# Designing a minibinder against the copper chaperone PCu(A)C

Target, PCu(A)C from Thalassotalea euphylliae (possibly one domain of the protein): MKLFVQLITAVTLFTASFHSVAKSAEIVVEDAYVREVIPGNSVTSAYMTITNQGGQAIKLVAAKSDDIPLIEIHEHTMHDGMMKMGQVAFVEIDANAQVKLQPMGLHLMMFDLEQPLAAGQQIAVTLVFDNNTSLDVNLPVRSIKTMKKQAKHHHH

Starting binder, 93 residues: MSEKEMLTIEGVQKIFNKLKDDPEAFFEEASSIAGLLFEHAPNKKKKEIAKQMLKFLQKLKEKGLKNIKDKKVRKKLKADIDVLFADYLELIN

Here is the predicted structure of the unmutated complex.
């Protein structure tokens, strides 16, 4: 009888340890890039996939860069048959979920570029979340033509 | 149903009248119609719809923005056009 109680207590302690690890918040950013500036344009955009591995929802509230004077979170999304365009205050990422910043959707809009962004450059961006954490991400600048030409040149 | 059948002469005239009075509303409505057509189109048609949008956005940037007197509105609309143009260009490349 005492051995059974000790075994149950040990199992309970192990499950409690697993609970505390599951409460850790982890943010993973993948497939991040900045679009090369098209000649004649004064703005560009950045894209990424943000995964929240934590147990609580978080909000992306800002993005900053020493290389880009102004970055805003924007949308070009369909709501009830209407295109919504413009700045949003945040992007919510539910616990254990992901959000894509992608063409025809949510994006970082980059304004007032002082220099052209050329393909192959790396742009450092700091993502700021509502829990006072931040995440530094290096974004390669991608060419629309160069990326697609390289893909088409590689035959399947 | 073709995209041309969704745009009637009355519908097109109504859109042009909004450009004269409310260029932001015109751009949003025109972009909404195009986005809806693109979203519901068969995959084999999406590239052709994207090419038509590139032509529309280029014409809007060249001719439509000149009619907007408010510099803040013109800059904002130009920025939205530039991003959408790049979005559609990426889809056809």
């Amino acid at each position: 009888m005492k051995l059974f109680v000790q075994l149950i207590t040990a199992v309970t302690l192990f499950t409690a340890s697993f609970h505390s690890v599951a409460k850790s918040a982890e943010i993973v950013v993948e497939d991040a890039y900045v679009r090369e500036v098209i000649p004649g344009n004064s703005v560009t955009s950045a894209y990424m996939t943000i995964t929240n591995q934590g147990g609580q929802a978080i909000k992306l509230v800002a993005a900053k860069s020493d290389d880009i004077p102004l970055i805003e979170i924007h949308e070009h999304t369909m709501h009830d048959g209407m295109m919504k365009m413009g700045q949003v205050a945040f992007v919510e990422i539910d616990a254990n979920a992901q959000v894509k910043l992608q063409p025809m959707g949510l994006h970082l809009m980059m304004f007032d570029l002082e220099q052209p962004l050329a393909a192959g450059q790396q742009i450092a961006v700091t993502l700021v979340f509502d829990n006072n954490t931040s995440l530094d991400v290096n974004l390669p600048v991608r060419s629309i033509k160069t990326m697609k030409k390289q893909a088409k040149h590689h035959h399947h | 149903m073709s995209e041309k059948e969704m745009l009637t002469i009355e519908g097109v005239q109504k859109i042009f009248n909004k450009l004269k009075d409310d260029p932001e509303a015109f751009f949003e409505e025109a972009s909404s119609i195009a986005g809806l057509l693109f979203e519901h189109a068969p995959n084999k048609k999406k590239k052709e719809i994207a090419k038509q949008m590139l032509k529309f956005l280029q014409k809007l940037k060249e001719k439509g923005l000149k009619n907007i007197k408010d510099k803040k509105v013109r800059k904002k609309l130009k920025a939205d056009i530039d991003v959408l143009f790049a979005d559609y260009l990426e889809l056809i490349n």

The site spans target strands and loops. It offers methionines (M78, M83, M85, M104), histidines (H74, H76) and charged residues (R35, E72, D112). The starting binder meets it mainly with helices 2 and 4. All structures and binding effects here come from computation, not experiment.

Each step starts from, and is compared with, the best design so far. Replacements are always in the binder.

## Step 1: F27A+E39F+L84W

What happens with F27A and E39F in helix 2, plus L84W in helix 4?

Prediction: Computed binding goes down, and the starting design stays. A27 loses phenylalanine's contact with target M85. F39 gains one with M83, and W84 reaches beyond M104 to H76 and M85. These new aromatic contacts may not make up for the lost one, but no replacement can be blamed individually.

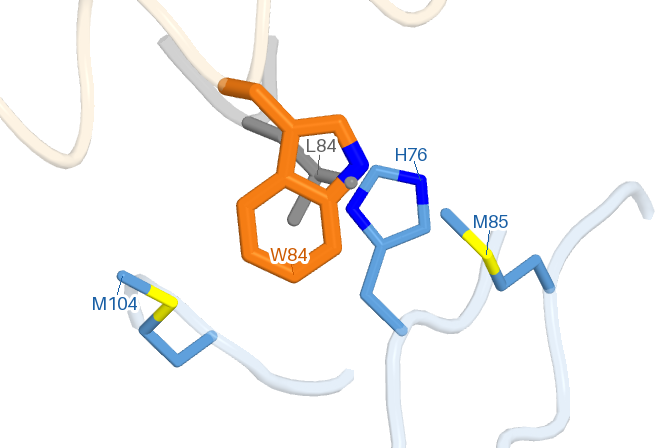
L84W beside target H76, M85 and M104, with the old side chain gray, the new one orange and target residues blue. In every panel, a dashed line is a polar contact in that particular model; the discussion ignores those that don't recur across predictions.

## Step 2: L36T+E39Q+A86L

What do L36T and E39Q in helix 2 do alongside A86L in helix 4?

Prediction: Predicted binding is essentially unchanged, and the set is dropped. The smaller T36 only grazes target M78, which leucine rested against, and Q39 brushes it too. L86 keeps alanine's contact with R35 and adds I144, while binder K61 and D82 let go of target N41. Gains and losses may cancel.

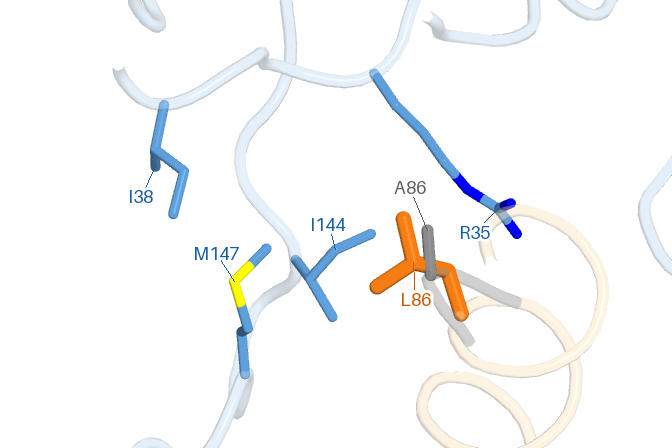
A86L with target R35, I38, I144 and M147.

## Step 3: F27L

How does leucine compare with phenylalanine at position 27 in helix 2?

Prediction: The modelled interaction gets stronger, and F27L is carried forward. Both side chains lie against target M85, so this contact does not require a ring. Binder D82 gains a hydrogen bond to target N41, and binder L91 meets M104. Leucine may let the helices settle more comfortably.

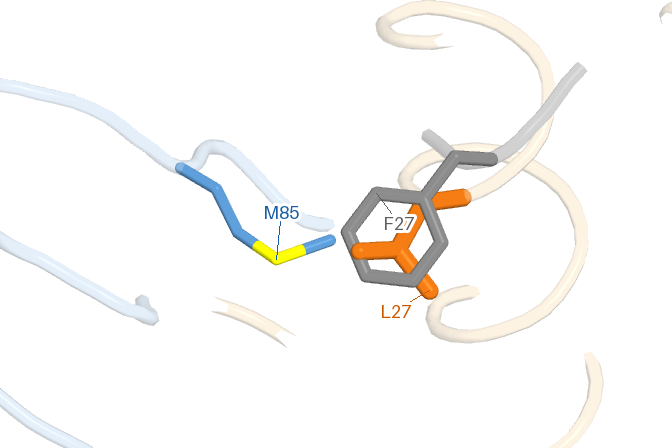
F27L next to target M85.

## Step 4: K61L+V83D+L84S

What follows from K61L in helix 3 with V83D and L84S in helix 4?

Prediction: Predicted affinity falls sharply, and the set is discarded. No reliable binding arrangement emerges. Previously, K61 hydrogen-bonded to target N41, V83 nestled against H76, H107 and M109, and L84 touched H76 and M85. Burying a charge and shrinking a hydrophobic neighbor is plausibly costly, though K61L may contribute too.

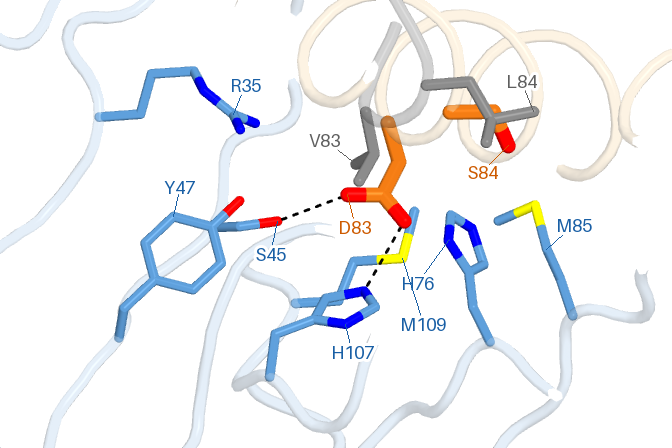
V83D+L84S among target R35, S45, Y47, H76, M85, H107 and M109.

## Step 5: S32K+E62D+D80G

How does the binder respond to S32K, E62D and D80G, in helices 2, 3 and 4 respectively?

Prediction: Computed binding goes down steeply, so none is kept. The binder can no longer be placed with confidence. S32 had touched target M82 and hydrogen-bonded to the M83 backbone, D80 had bonded to H76 and touched M85, and E62 had no stable partner. Glycine removes the side chain and can loosen a helix, which is one possible cause.

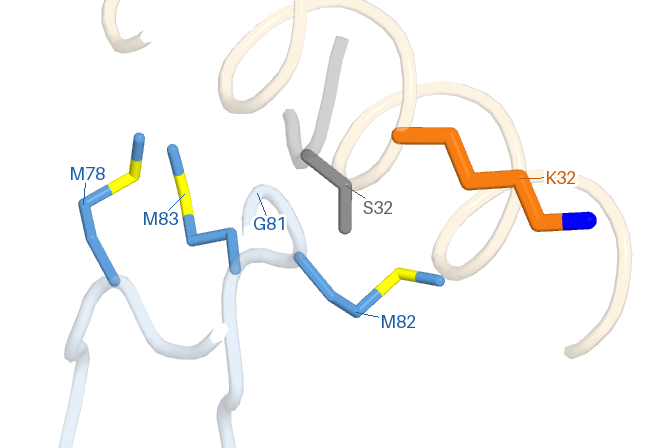
S32K, from the combined replacement, with target M78, G81, M82 and M83.

## Step 6: S32K

What does S32K do alone?

Prediction: It is predicted to be harmless but brings no clear gain, so S32 stays. Lysine trades serine's contacts with target M82 and M83 for one with M78, which binder L36 leaves. The backbone hydrogen bond thus seems dispensable, and the loss in step 5 probably involves E62D, D80G or the combination.

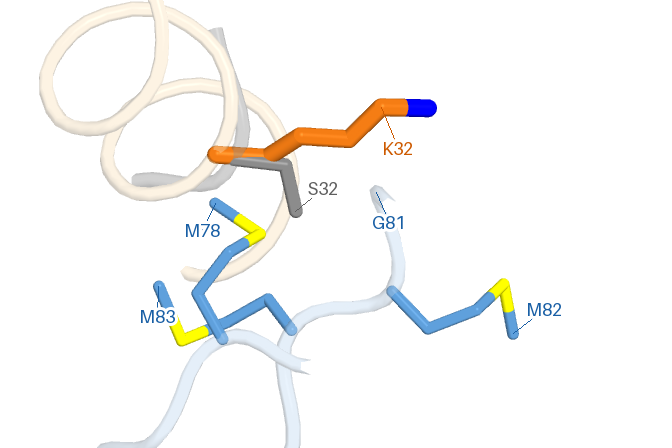
S32K alone with target M78, G81, M82 and M83.

## Step 7: D87S

What if serine replaces aspartate at position 87 in helix 4?

Prediction: Predicted binding is greatly reduced, and D87 stays. Aspartate forms a salt bridge with target R35, hydrogen-bonds to the M104 backbone and sits against P103 and M104. With serine, the model finds no convincing placement. A shorter, neutral side chain probably cannot hold this network together.

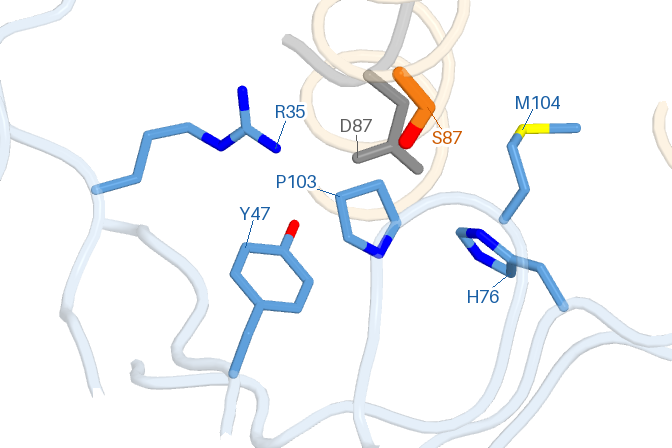
D87S with target R35, Y47, H76, P103 and M104.

## Step 8: E29K

What does reversing the charge at position 29 in helix 2 do?

Prediction: Predicted affinity rises, and E29K joins F27L. Neither glutamate nor lysine holds a steady target contact, and the binder even loses the bond from D82 to target N41. The contacts do not explain the gain.

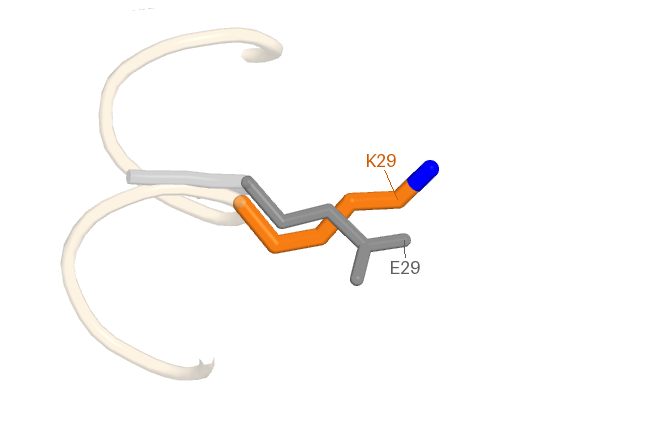
E29K, with no target residue near enough to draw.

## Step 9: D80S

How does serine fare at position 80 in helix 4?

Prediction: The modelled interaction gets weaker, so D80 remains. Aspartate hydrogen-bonds to target H76, whereas serine only skims H76 and M109. Losing that bond may outweigh the new contacts of binder L89 with target T146 and M147.

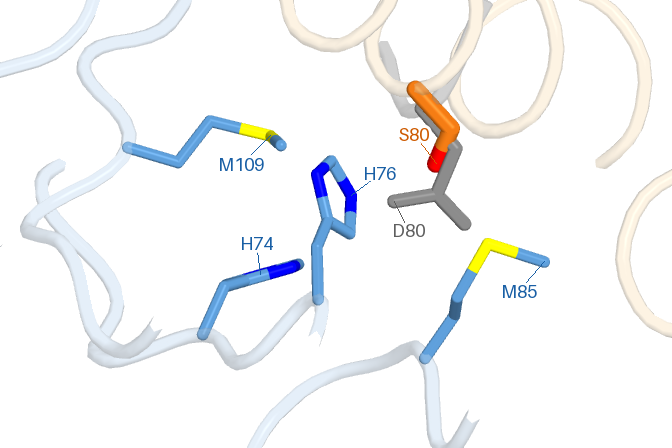
D80S near target H74, H76, M85 and M109.

## Step 10: D80M

And methionine at the same position?

Prediction: The replacement is predicted to be harmful and is not kept. M80 leans on target M85 but gives up the H76 bond, and binder L84 loses M85. Together with D80S, this suggests that a hydrogen-bond acceptor reaching H76 helps in this arrangement.

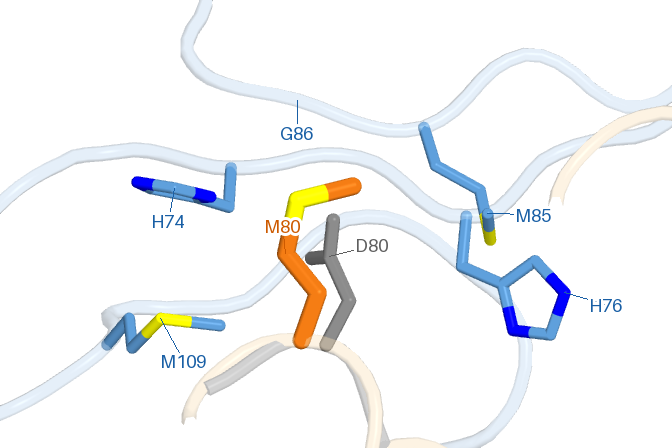
D80M near target H74, H76, M85, G86 and M109.

## Step 11: L60M

What does L60M in helix 3 change?

Prediction: Computed binding holds about level, and L60 stays. Neither side chain engages the target steadily, and both are hydrophobic and similar in size. Binder S32 loses touch with target M82 at no evident cost.

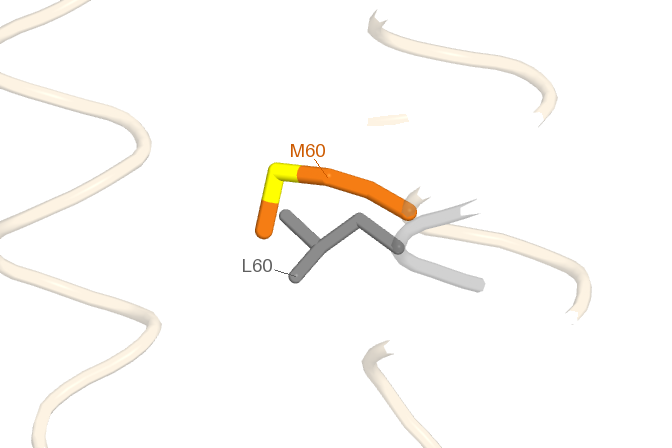
L60M, with no target residue close enough to show.

## Step 12: Q58E+N67D+D80M

What happens when Q58E and N67D in helix 3 accompany D80M?

Prediction: Predicted binding is greatly improved, and all three are carried forward. The binder shifts on the target. Its helix 2 residues L27, S31 and S32 leave M85, M83 and M82. In helix 1, I9 and E10 now meet target I144, and E10 forms a salt bridge with K145. M80 rests against H74, replacing aspartate's bond to H76.

Positions 58 and 67 have no steady target contact before or after. Since D80M alone was unfavorable, one or both added acids seem to matter, perhaps by favoring the new arrangement indirectly.

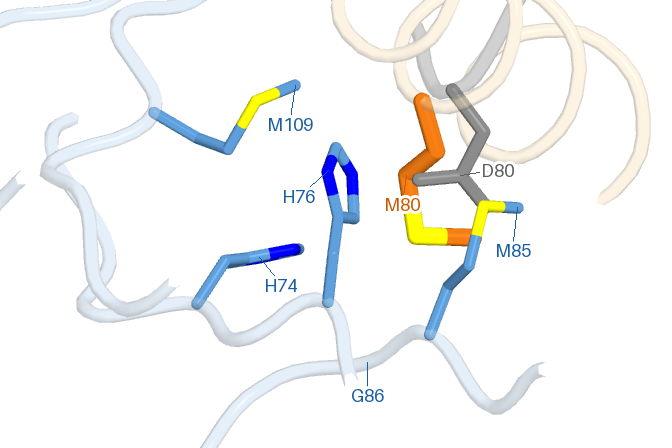
D80M, from the combined replacement, with target H74, H76, M85, G86 and M109.

## Step 13: K76E

What is the effect of a charge reversal at position 76 in helix 4?

Prediction: The modelled interaction gets much weaker, and K76 stays. Lysine forms a salt bridge with target E72 and lies along F111. Glutamate still touches F111 but puts a negative charge beside E72, where repulsion is likely. The binder shifts, regaining helix 2 contacts while helix 1 loses I144 and K145.

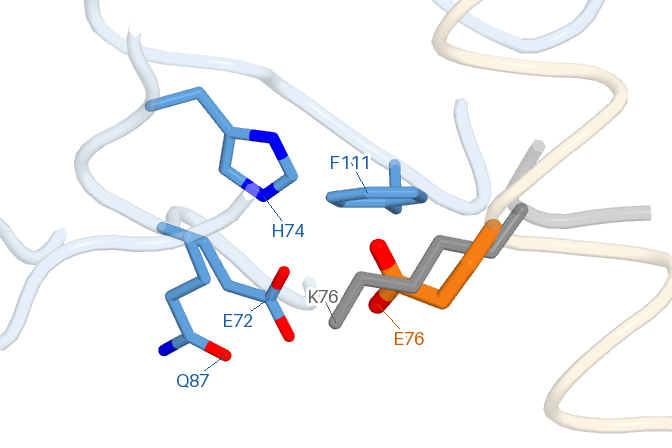
K76E with target E72, H74, Q87 and F111.

## Step 14: M80S

How does serine compare with methionine at position 80 in this design?

Prediction: Predicted affinity hardly moves, and M80 is retained. Serine touches target M85 instead of H74, and binder E90 loses P103. Methionine itself therefore seems unnecessary for the gain in step 12.

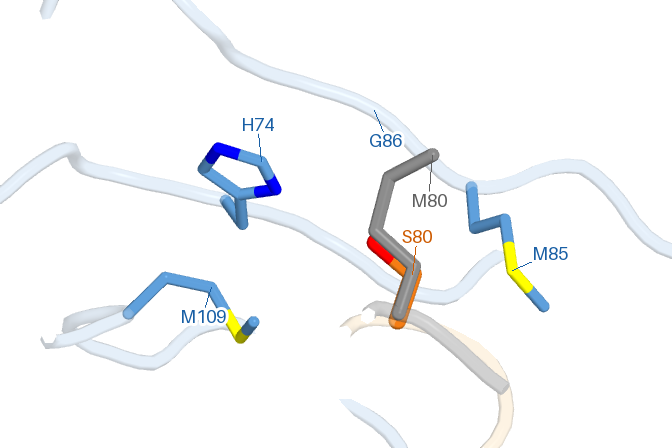
M80S near target H74, M85, G86 and M109.

## Step 15: I49W

What does tryptophan do at position 49 in helix 3?

Prediction: Computed binding goes far down, so I49 stays. Isoleucine sits against target M78, while tryptophan finds no lasting contact. The binder shifts, with S32 returning to target M82 and M83 and helix 1 releasing I144 and K145. The ring may be too bulky for the previous fit.

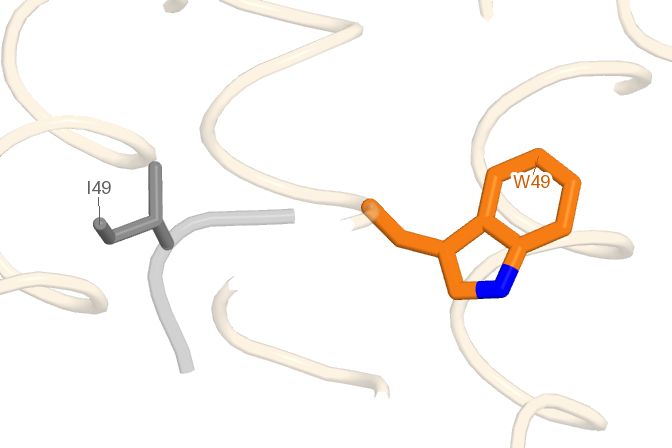
I49W, with the old binder laid onto the new pose and no target residue near enough to draw.

## The final design

The best design overall comes from step 12 and carries F27L+E29K+Q58E+N67D+D80M. Its predicted binding is greatly improved over the start, and its interface is modelled with confidence.

Final sequence: MSEKEMLTIEGVQKIFNKLKDDPEAFLEKASSIAGLLFEHAPNKKKKEIAKQMLKFLEKLKEKGLKDIKDKKVRKKLKAMIDVLFADYLELIN

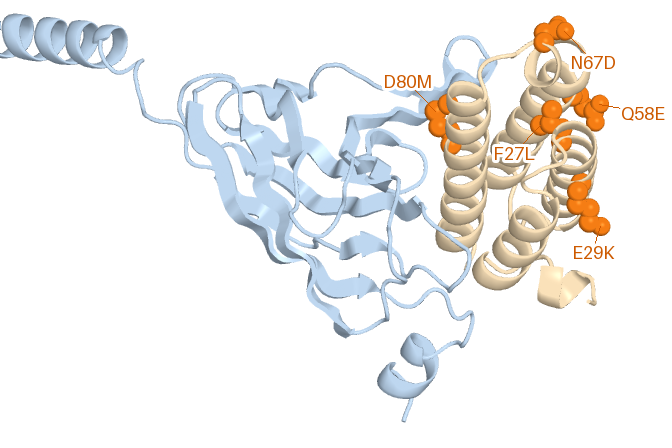
The whole final complex, with the target pale blue, the binder pale orange and side chains that differ from the start as orange spheres.

## What this target wants from a binder

The predictions favor an interface built on helix 4. Its best-supported needs are aspartate at 87, facing target R35, Y47 and the M104 backbone, and a positive charge at 76, facing E72. Hydrophobic V83 and L84 cover target M109, M85 and M104, though neither was changed alone. Binder K75 pairs with target D112, and E90 with R35 and R142, but both are untested.

Helix 3 meets the methionines, with the compact, hydrophobic I49 at target M78 and with Q52, M53 and F56 around M83. Helix 1 adds I9 at target I144, the acidic E10 at K145, and hydrogen bonds from Q13 and N17 to N41. Position 80 depends on context: aspartate is favored in the earlier arrangement, while methionine and serine serve about equally in the final design.

The predictions argue against serine at 87, an acid at 76, tryptophan at 49 and the combination K61L+V83D+L84S. They also favor keeping K29 and the E58 and D67 pair, although none steadily touches the target.